Engineer: Our target is a PqqD family protein from an unclassified Sphingomonas: MDIAPDAIIVRTSEALATEVDGEVVLIRIEDGVYFGLDQIGTEIWRRLAAPKQVSVLFEELREHFEGDSGRIEQETLAFLAELAENRLVLPA

The starting nanobody is: QVQLQESGGGLVQAGGSLRLSCTYSGQTSDIYAMGWFRQAPGKERETVATIYNAYGRTQYADAVKGRFTISRDNAKDTVYLEMNSLKPEDTAVYYCASRRSRFFSESSYNWGQGTQVTVSS

A model of the two together, with the target as the first chain:
């Protein structure tokens, strides 16, 4: 799934979120499937609490993490695609 | 597949220091995270420290925070665990691990063979 930098991503209303030991757990309402996020996934999910343009998300993550900017963008796009494939986020 | 080789284990007195090394090779471009785990006799394997490749973030078990440091040397394809202020309860086999699966806590690791660390009082 290709997600453009100018796309706006929103969380689905069809999942519940909770935290266990500082890491987010998502529960997809339709079938009760759990998705545990690691520390990086949790940080990205928190930044999607309101609609977020992908390029703005990248800028926030580059400021927050001290890693390689190009690698961060590539990995974050892969995560957003996985979330979309699992119906946890949507384009706005 | 990623191949992992640990070294640097041994016997050390309480309060001492040790540095573990883990050299990695093979299909390393897809590594999302690397880490150190440990297993004491009769106990389950537990996470010690994790380093996230692209993001530069480290994460530690509460029991080792402030005493252990994970780091990565890209030039040597090596991950380190600096262990300071060692205690007898740190005695365990320490395993290097790599992880390709990203962002989700349910993931499989590729494991090294392990290196014994023994801390005497």
């Amino acid at each position: 799934m290709d997600i453009a930098p100018d796309a706006i991503i929103v969380r689905t209303s069809e999942a519940l979120a909770t935290e266990v030991d500082g890491e987010v757990v998502l529960i997809r309402i339709e079938d009760g499937v759990y998705f545990g996020l690691d520390q990086i996934g949790t940080e990205i999910w928190r930044r999607l609490a309101a609609p977020k343009q992908v390029s703005v998300l990248f800028e926030e993550l580059r400021e927050h993490f001290e890693g390689d900017s190009g690698r961060i963008e590539q990995e974050t796009l892969a995560f957003l695609a996985e979330l979309a494939e699992n119906r946890l986020v949507l384009p706005a | 597949q990623v191949q992992l080789q640990e070294s640097g284990g041994g016997l050390v007195q309480a309060g001492g220091s040790l540095r573990l090394s883990c050299t990695y090779s093979g299909q390393t471009s897809d590594i999302y995270a690397m880490g150190w785990f440990r297993q004491a006799p009769g106990k389950e394997r537990e996470t010690v420290a994790t380093i996230y490749n692209a993001y530069g973030r480290t994460q530690y078990a509460d029991a080792v925070k402030g005493r252990f440091t994970i780091s990565r040397d890209n030039a040597k394809d090596t991950v380190y665990l600096e262990m300071n202020s060692l205690k007898p309860e740190d005695t365990a086999v320490y395993y290097c691990a790599s992880r390709r699966s990203r962002f989700f806590s349910e993931s499989s690791y590729n494991w090294g063979q392990g290196t014994q660390v023994t801390v005497s009082s």

How does it sit?

Analyst: CDR2 lies against target Ile40, Phe65 and Ile72, while CDR3 follows the backbone from Gly36 to Asp38 and reaches the helix bearing Glu75 and Phe79. Structures and outcomes alike are computed, not measured. Numbering runs sequentially along each chain. Mutated residues are always the binder's, and the partners they touch are the target's.

Engineer: Round one is Y52L/Y55E/F103K/F104K. What do those residues touch?

Analyst: Tyr52, Tyr55 and Phe103 surround target Ile40, and Phe104 covers Phe35 and Leu37. The variant comes out far behind in the prediction, with no reliable placement. Putting charges against these hydrophobic surfaces is probably costly.

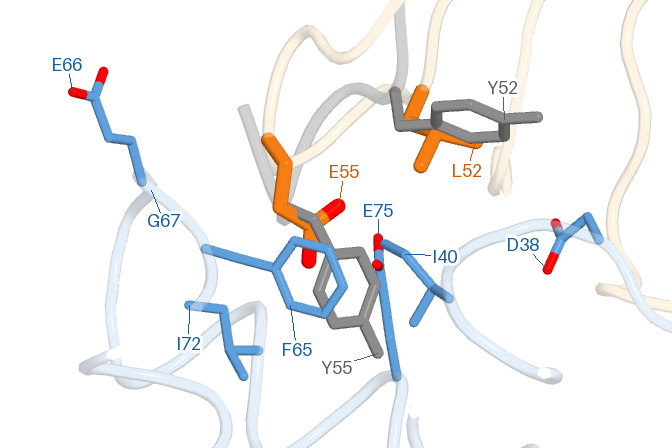
Y55E and Y52L near target Ile40 and Phe65, with old side chains gray, new ones orange and target residues blue. These views use one predicted model apiece and draw its polar contacts as dashes; the discussion ignores those that don't recur across predictions.

Engineer: What about N53T/F104L?

Analyst: Asn53 in CDR2 grazes Arg71; Phe104 in CDR3 rests on Phe35, Leu37, Phe79 and Glu82. A large predicted gain makes this the current lead. Thr53 stays peripheral, while Leu104 lies along Gly36 to Asp38, pairing backbones with Gly36. CDR3 shifts register: binder Phe103 takes over Phe104's patch, and Arg102 moves into Phe103's former site. That may fit better, though neither mutation is tested alone.

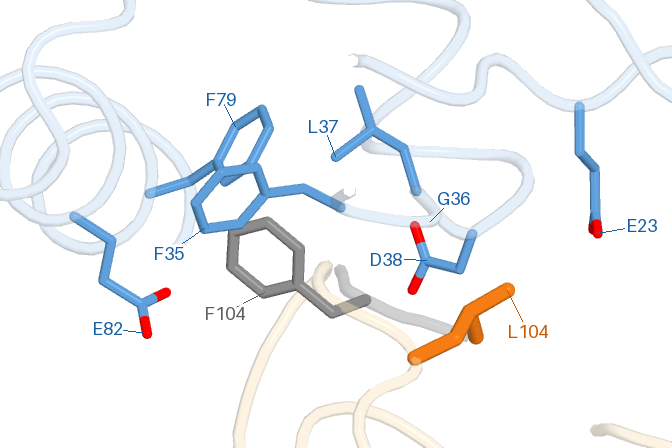
F104L beside target Gly36, Leu37 and Asp38.

Engineer: And Y52K/Y55R/R102Y/F103W on that lead?

Analyst: Both tyrosines touch Ile40, Arg102 forms salt bridges with Asp38 and Glu75, and Phe103 covers Leu37 and Phe79. The predicted loss is large, and no dependable pose emerges. Charges around target Ile40 or crowding in CDR3 could be responsible.

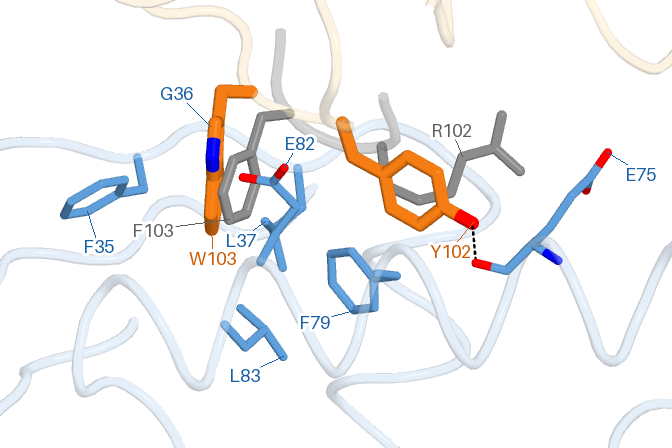
F103W and R102Y near target Leu37, Glu75 and Phe79.

Engineer: How does Y32F/Y55G/Q59L/L104Q fare?

Analyst: Tyr32 in CDR1 touches Glu75, Tyr55 sits among Ile40, Phe65 and Ile72, Gln59 brushes Glu23, and Leu104 covers Leu37. It falls far behind in the prediction. The pose shifts, with Phe32 on Asp38 and Leu59 on Asp21 and Glu23. Gly55 loses contact and Gln104 keeps only its backbone bond, so lost hydrophobic packing is a likely cause.

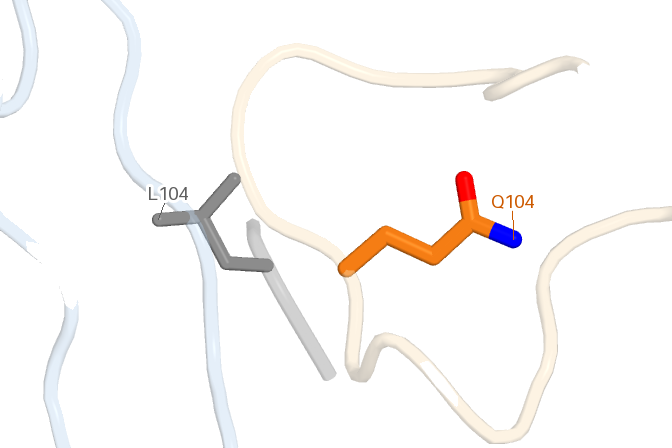
L104Q, with the old binder laid onto the new pose.

Engineer: What happens with Y52F/Y55L?

Analyst: Tyr52 lies on Asp38, Gln39 and Ile40, next to Tyr55 in its hydrophobic pocket. The pair brings a large predicted loss. Phe52 drops Gln39, while Leu55 still touches Ile40, Phe65 and Ile72. The contacts explain little, though leucine may fill the pocket less fully than a ring.

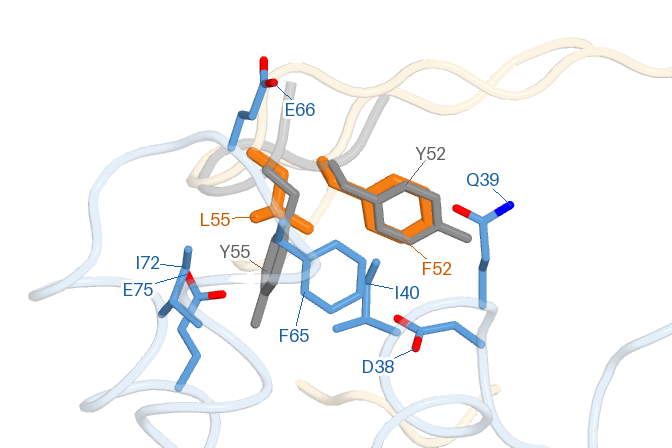
Y55L and Y52F against target Ile40, Phe65 and Ile72.

Engineer: And Y52P/R102Y?

Analyst: Tyr52 covers Asp38 to Ile40, and Arg102 pairs with acidic Asp38 and Glu75. The prediction puts this far behind. Pro52 hardly reaches the target; Tyr102 packs broadly and hydrogen-bonds to Glu75, but cannot form salt bridges. Proline may also distort CDR2.

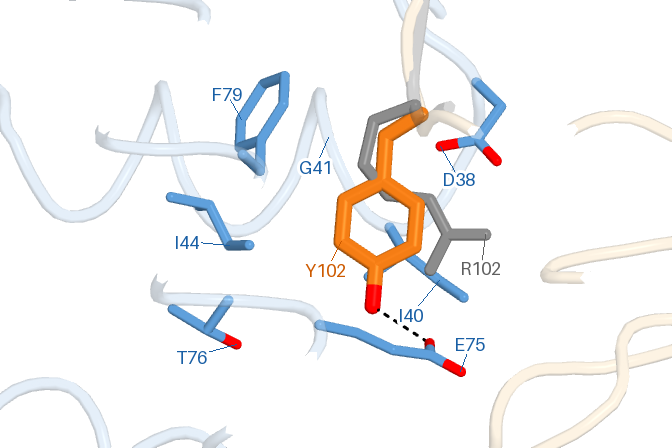
R102Y among target Asp38, Ile44, Glu75 and Phe79.

Engineer: This round is S29R/R57G/S101D/F103M.

Analyst: Ser29's backbone bonds to Arg71, Arg57 leans on Phe65, Ser101 bonds to Glu82, and Phe103 covers the Leu37 and Phe79 patch. The result is a large predicted loss. The first three positions lose steady contact, and Met103 misses Phe79 and Leu83. Target Glu82 may also repel the new aspartate.

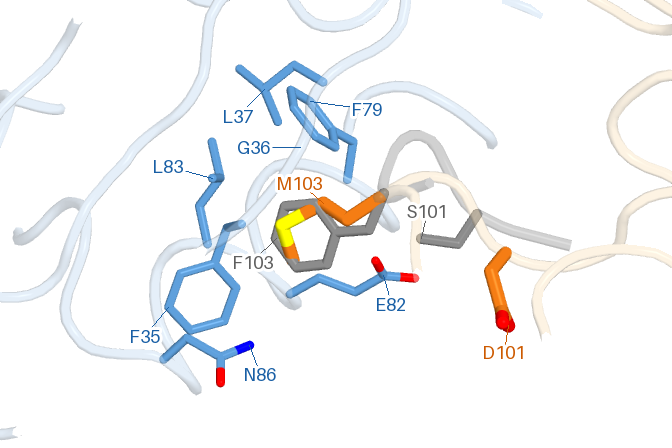
F103M and S101D near target Phe79, Glu82 and Leu83.

Engineer: What about Y52F/Y55F/R102H/F103L?

Analyst: The tyrosines flank Ile40, Arg102 bridges Asp38 and Glu75, and Phe103 sits on Leu37 and Phe79. This comes out ahead in the prediction and becomes the current lead. Both new phenylalanines retain the packing, with Phe55 adding Glu75. His102 hydrogen-bonds to both acids, and Leu103 still covers Leu37 and Phe79. Each site keeps compatible chemistry, perhaps with a better fit, but no single mutation can take the credit.

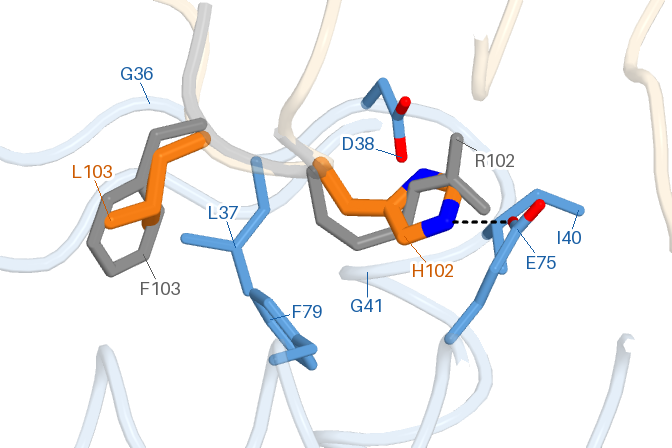
R102H and F103L beside target Leu37, Asp38, Glu75 and Phe79.

Engineer: From there, A54L/F55Y/R99L/L104R?

Analyst: Ala54 pairs backbones with Asp68, Phe55 fills the Phe65 pocket, Arg99 forms a salt bridge with Asp38, and Leu104 lies over Leu37. A large predicted loss follows, without a trustworthy pose. Removing the salt bridge and placing a charge over target Leu37 are plausible causes.

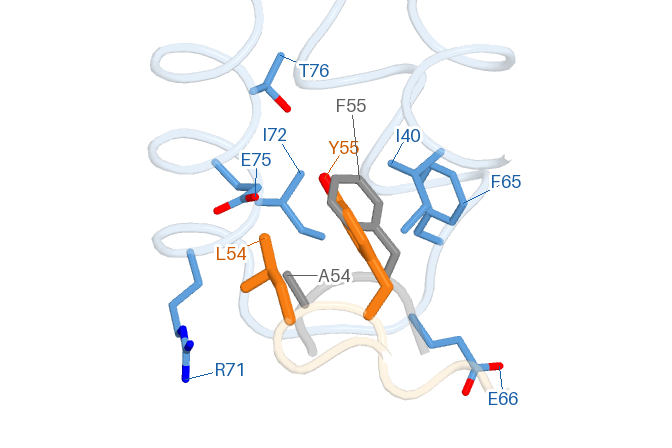
F55Y and A54L near target Phe65, Arg71 and Ile72.

Engineer: How about I31Y/F52M/A54Y/R57L?

Analyst: Ile31 skims Arg71, Phe52 covers Asp38 to Ile40, Ala54 touches Arg71 and Ile72, and Arg57 bonds to the His64 backbone. It lands far behind in the prediction. Tyr31 has no steady partner, Met52 drops Gln39, Tyr54 trades Ile72 for Glu75, and Leu57 loses the hydrogen bond. These changes may together loosen CDR2's fit.

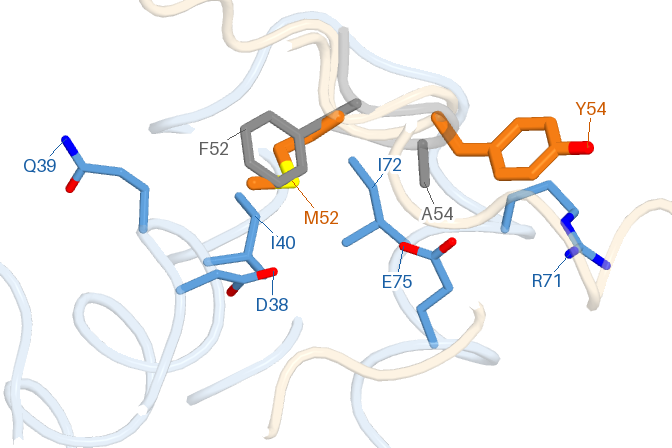
A54Y and F52M near target Ile40, Arg71 and Glu75.

Engineer: What does F55L/L104I do?

Analyst: Phe55 touches Ile40, Phe65, Ile72 and Glu75; Leu104 follows Gly36 to Asp38. The predicted loss is large. Ile104 keeps the same partners, and Leu55 gives up only Glu75. That again suggests the ring matters, although isoleucine's branching near the backbone could also hurt.

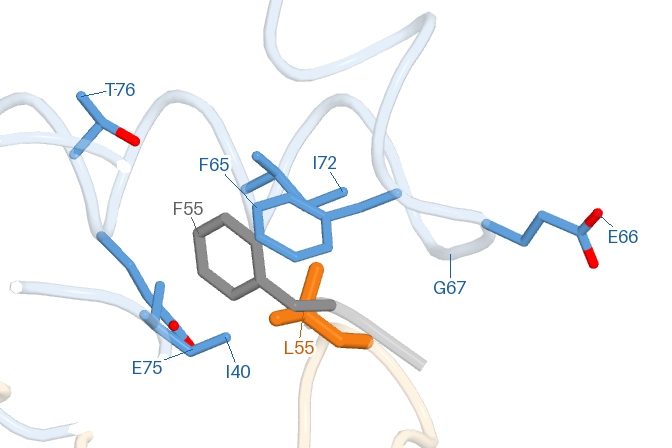
F55L among target Ile40, Phe65, Ile72 and Glu75.

Engineer: And F55N/L104I?

Analyst: These replace the same residues, in the Phe65 pocket and over Leu37. The variant finishes far behind in the prediction. Asn55 makes no lasting contact, Ile104 loses Leu37, and CDR2's bonds to target Asp68 and His64 disappear. A small polar residue probably cannot anchor that loop.

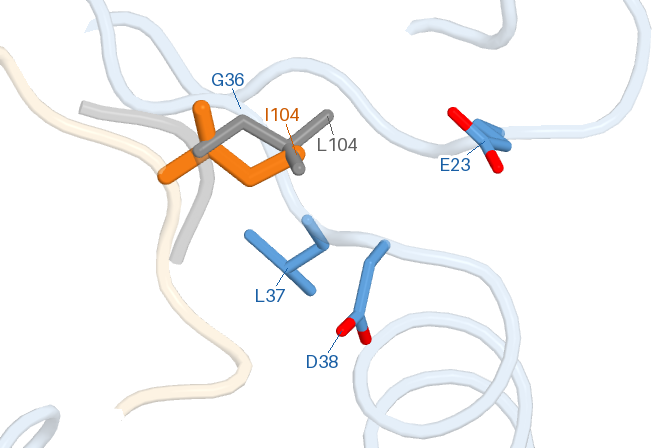
L104I beside target Gly36, Leu37 and Asp38.

Engineer: What comes of F52G/R57Y?

Analyst: Phe52 rests on Asp38 to Ile40, while Arg57 reaches His64 and Phe65. Replacing them gives a large predicted loss. Gly52 loses contact, and Tyr57 turns to Gln39 and Ile40. A ring there apparently cannot make up for what both original residues supply.

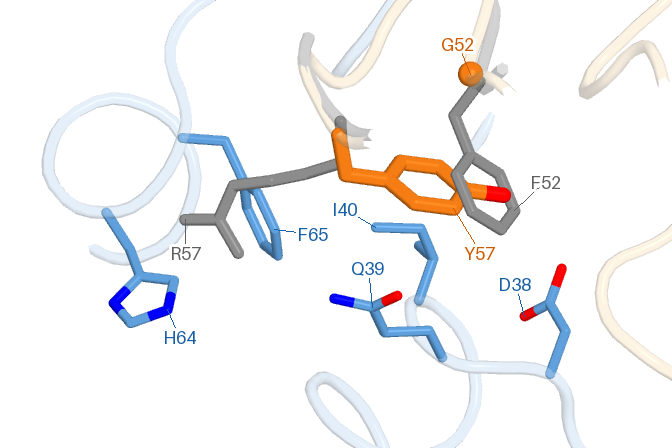
R57Y and F52G near target Gln39, Ile40 and Phe65.

Engineer: Now Y32E/R99K.

Analyst: Tyr32 lies against Glu75, and Arg99 both packs and pairs its charge with Asp38. This comes out behind in the prediction. Lys99 keeps the salt bridge without the packing, and Glu32 sits close to target Glu75, where like charges probably repel.

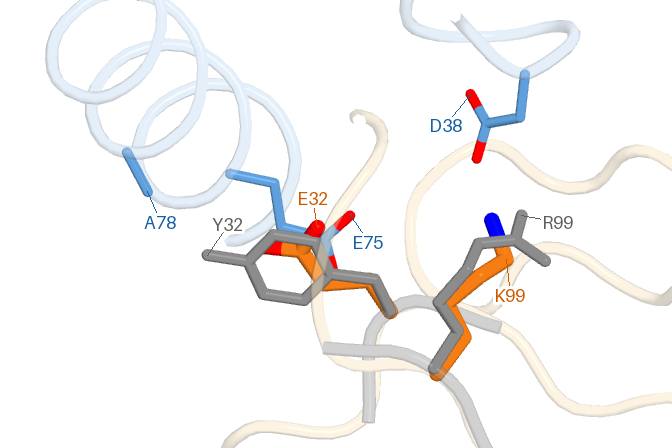
Y32E and R99K beside target Asp38 and Glu75.

Engineer: What about D30T/F52Y/R57A/L103F?

Analyst: Asp30 has no steady partner, Phe52 covers Gln39, Arg57 holds His64 and Phe65, and Leu103 touches Leu37 and Phe79. The prediction is about level, so the current lead stays. Tyr52 adds a bond to the Gln39 backbone, and Phe103 adds Phe35, Leu83 and Leu88. These may offset Ala57's near loss of contact.

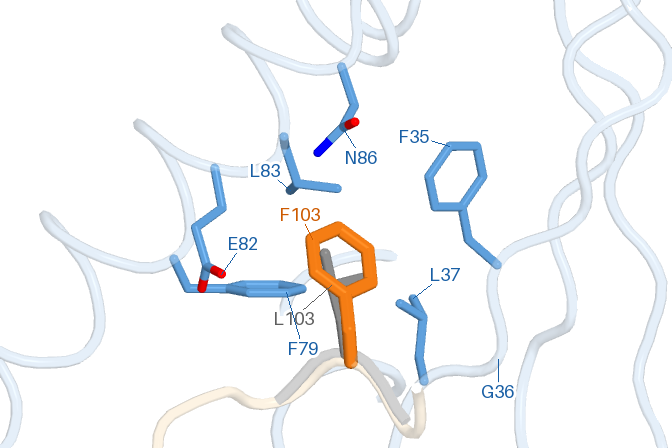
L103F among target Phe35, Leu37, Phe79 and Leu83.

Engineer: And T28I/M34L, both in CDR1?

Analyst: Thr28 only grazes Arg71, and Met34 has no regular target contact. There is a predicted gain, and both mutations join the current lead. Ile28's backbone and binder Thr53 now hydrogen-bond to target Arg71. Neither new side chain makes a steady contact, so the effect may come through loop shape.

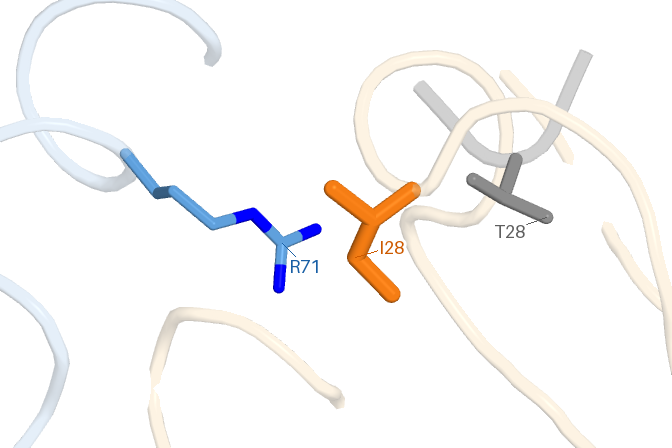
T28I beside target Arg71.

Engineer: How does I31T/R99S compare?

Analyst: Ile31's backbone bonds to Arg71, and Arg99 pairs with Asp38. It falls behind in the prediction. Thr31 preserves its bond, but Ser99 loses Asp38, and binder Ile28 and Gln59 lose hydrogen bonds too. The missing salt bridge is a likely contributor.

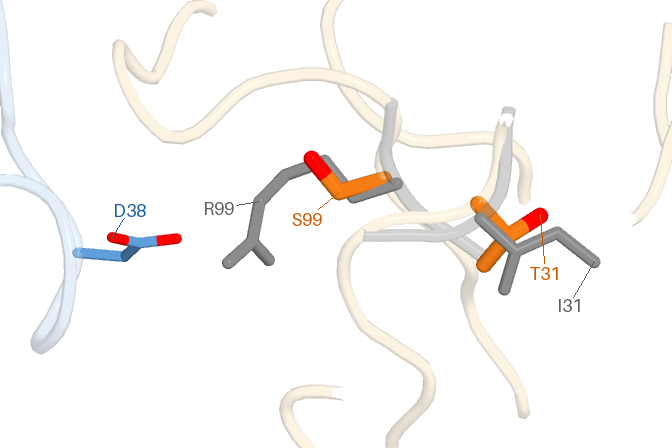
I31T and R99S with target Asp38.

Engineer: What about F52L/F55L?

Analyst: The rings flank Ile40, with Phe55 also reaching Phe65, Ile72 and Glu75. This is a large predicted loss. Leu52 retains its partners, but Leu55 loses Ile72 and Glu75, and binder Arg57 leaves His64 and Phe65. An underfilled pocket again seems likely.

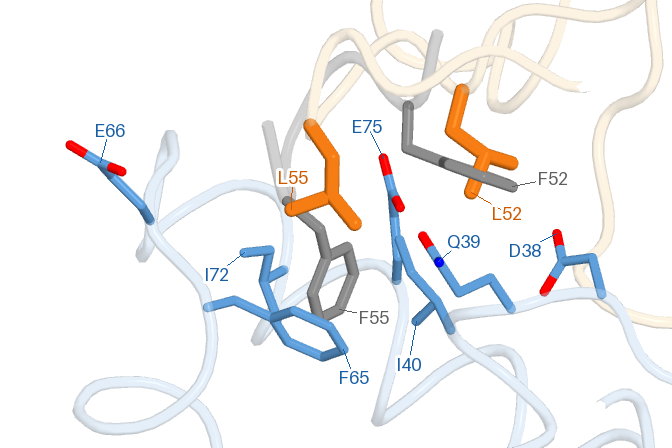
F55L and F52L near target Ile40, Phe65 and Ile72.

Engineer: And Y32R/T53Q?

Analyst: Tyr32 touches Glu75, and Thr53 bonds to Arg71. The prediction is essentially unchanged, and the current lead stands. Arg32 lies against Glu75 without a salt bridge, while Gln53 and two CDR1 backbone groups lose their bonds to Arg71. Those bonds may matter little, or a positive charge near target Glu75 may compensate.

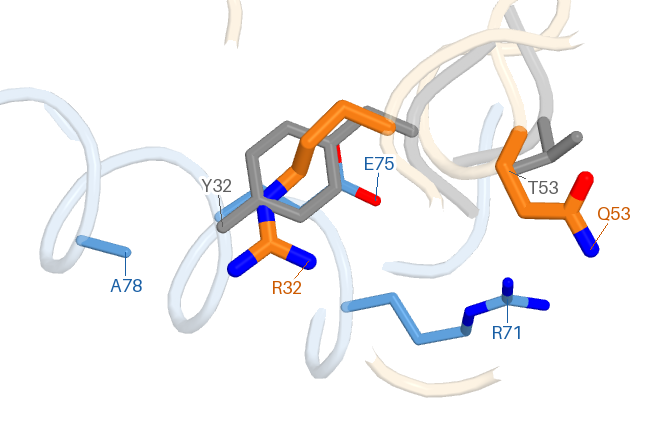
Y32R and T53Q near target Arg71 and Glu75.

Engineer: Which design is best overall?

Analyst: The one carrying T28I/M34L/Y52F/N53T/Y55F/R102H/F103L/F104L, far ahead of the start in the prediction and with a confidently modelled interface: QVQLQESGGGLVQAGGSLRLSCTYSGQISDIYALGWFRQAPGKERETVATIFTAFGRTQYADAVKGRFTISRDNAKDTVYLEMNSLKPEDTAVYYCASRRSHLLSESSYNWGQGTQVTVSS

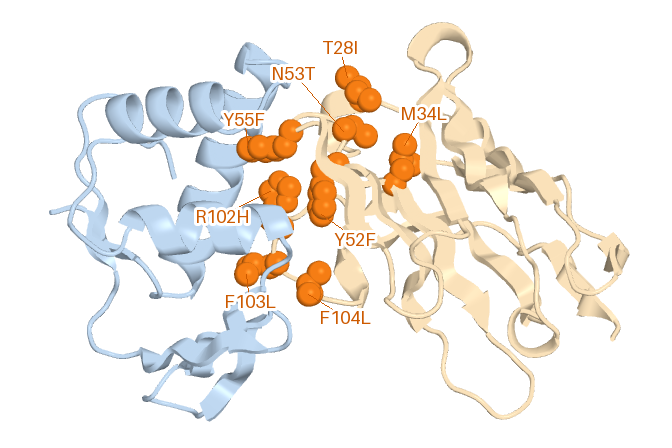
The whole final complex, target pale blue and binder pale orange, with side chains that differ from the start as orange spheres.

Engineer: What does this target want from a binder?

Analyst: The predictions favor aromatic rings at binder positions 52 and 55, one over target Asp38 to Ile40 and the other among Ile40, Phe65 and Ile72. In CDR3 they favor arginine at 99 for target Asp38, a hydrogen-bonding residue such as histidine at 102 between Asp38 and Glu75, leucine or phenylalanine at 103 on Leu37 and Phe79, and leucine at 104 beside Gly36. They disfavor smaller or charged residues at 52 and 55, polar ones at 103 and 104, and acids facing target Glu75 or Glu82. Every round combines mutations, so these individual preferences remain inferences.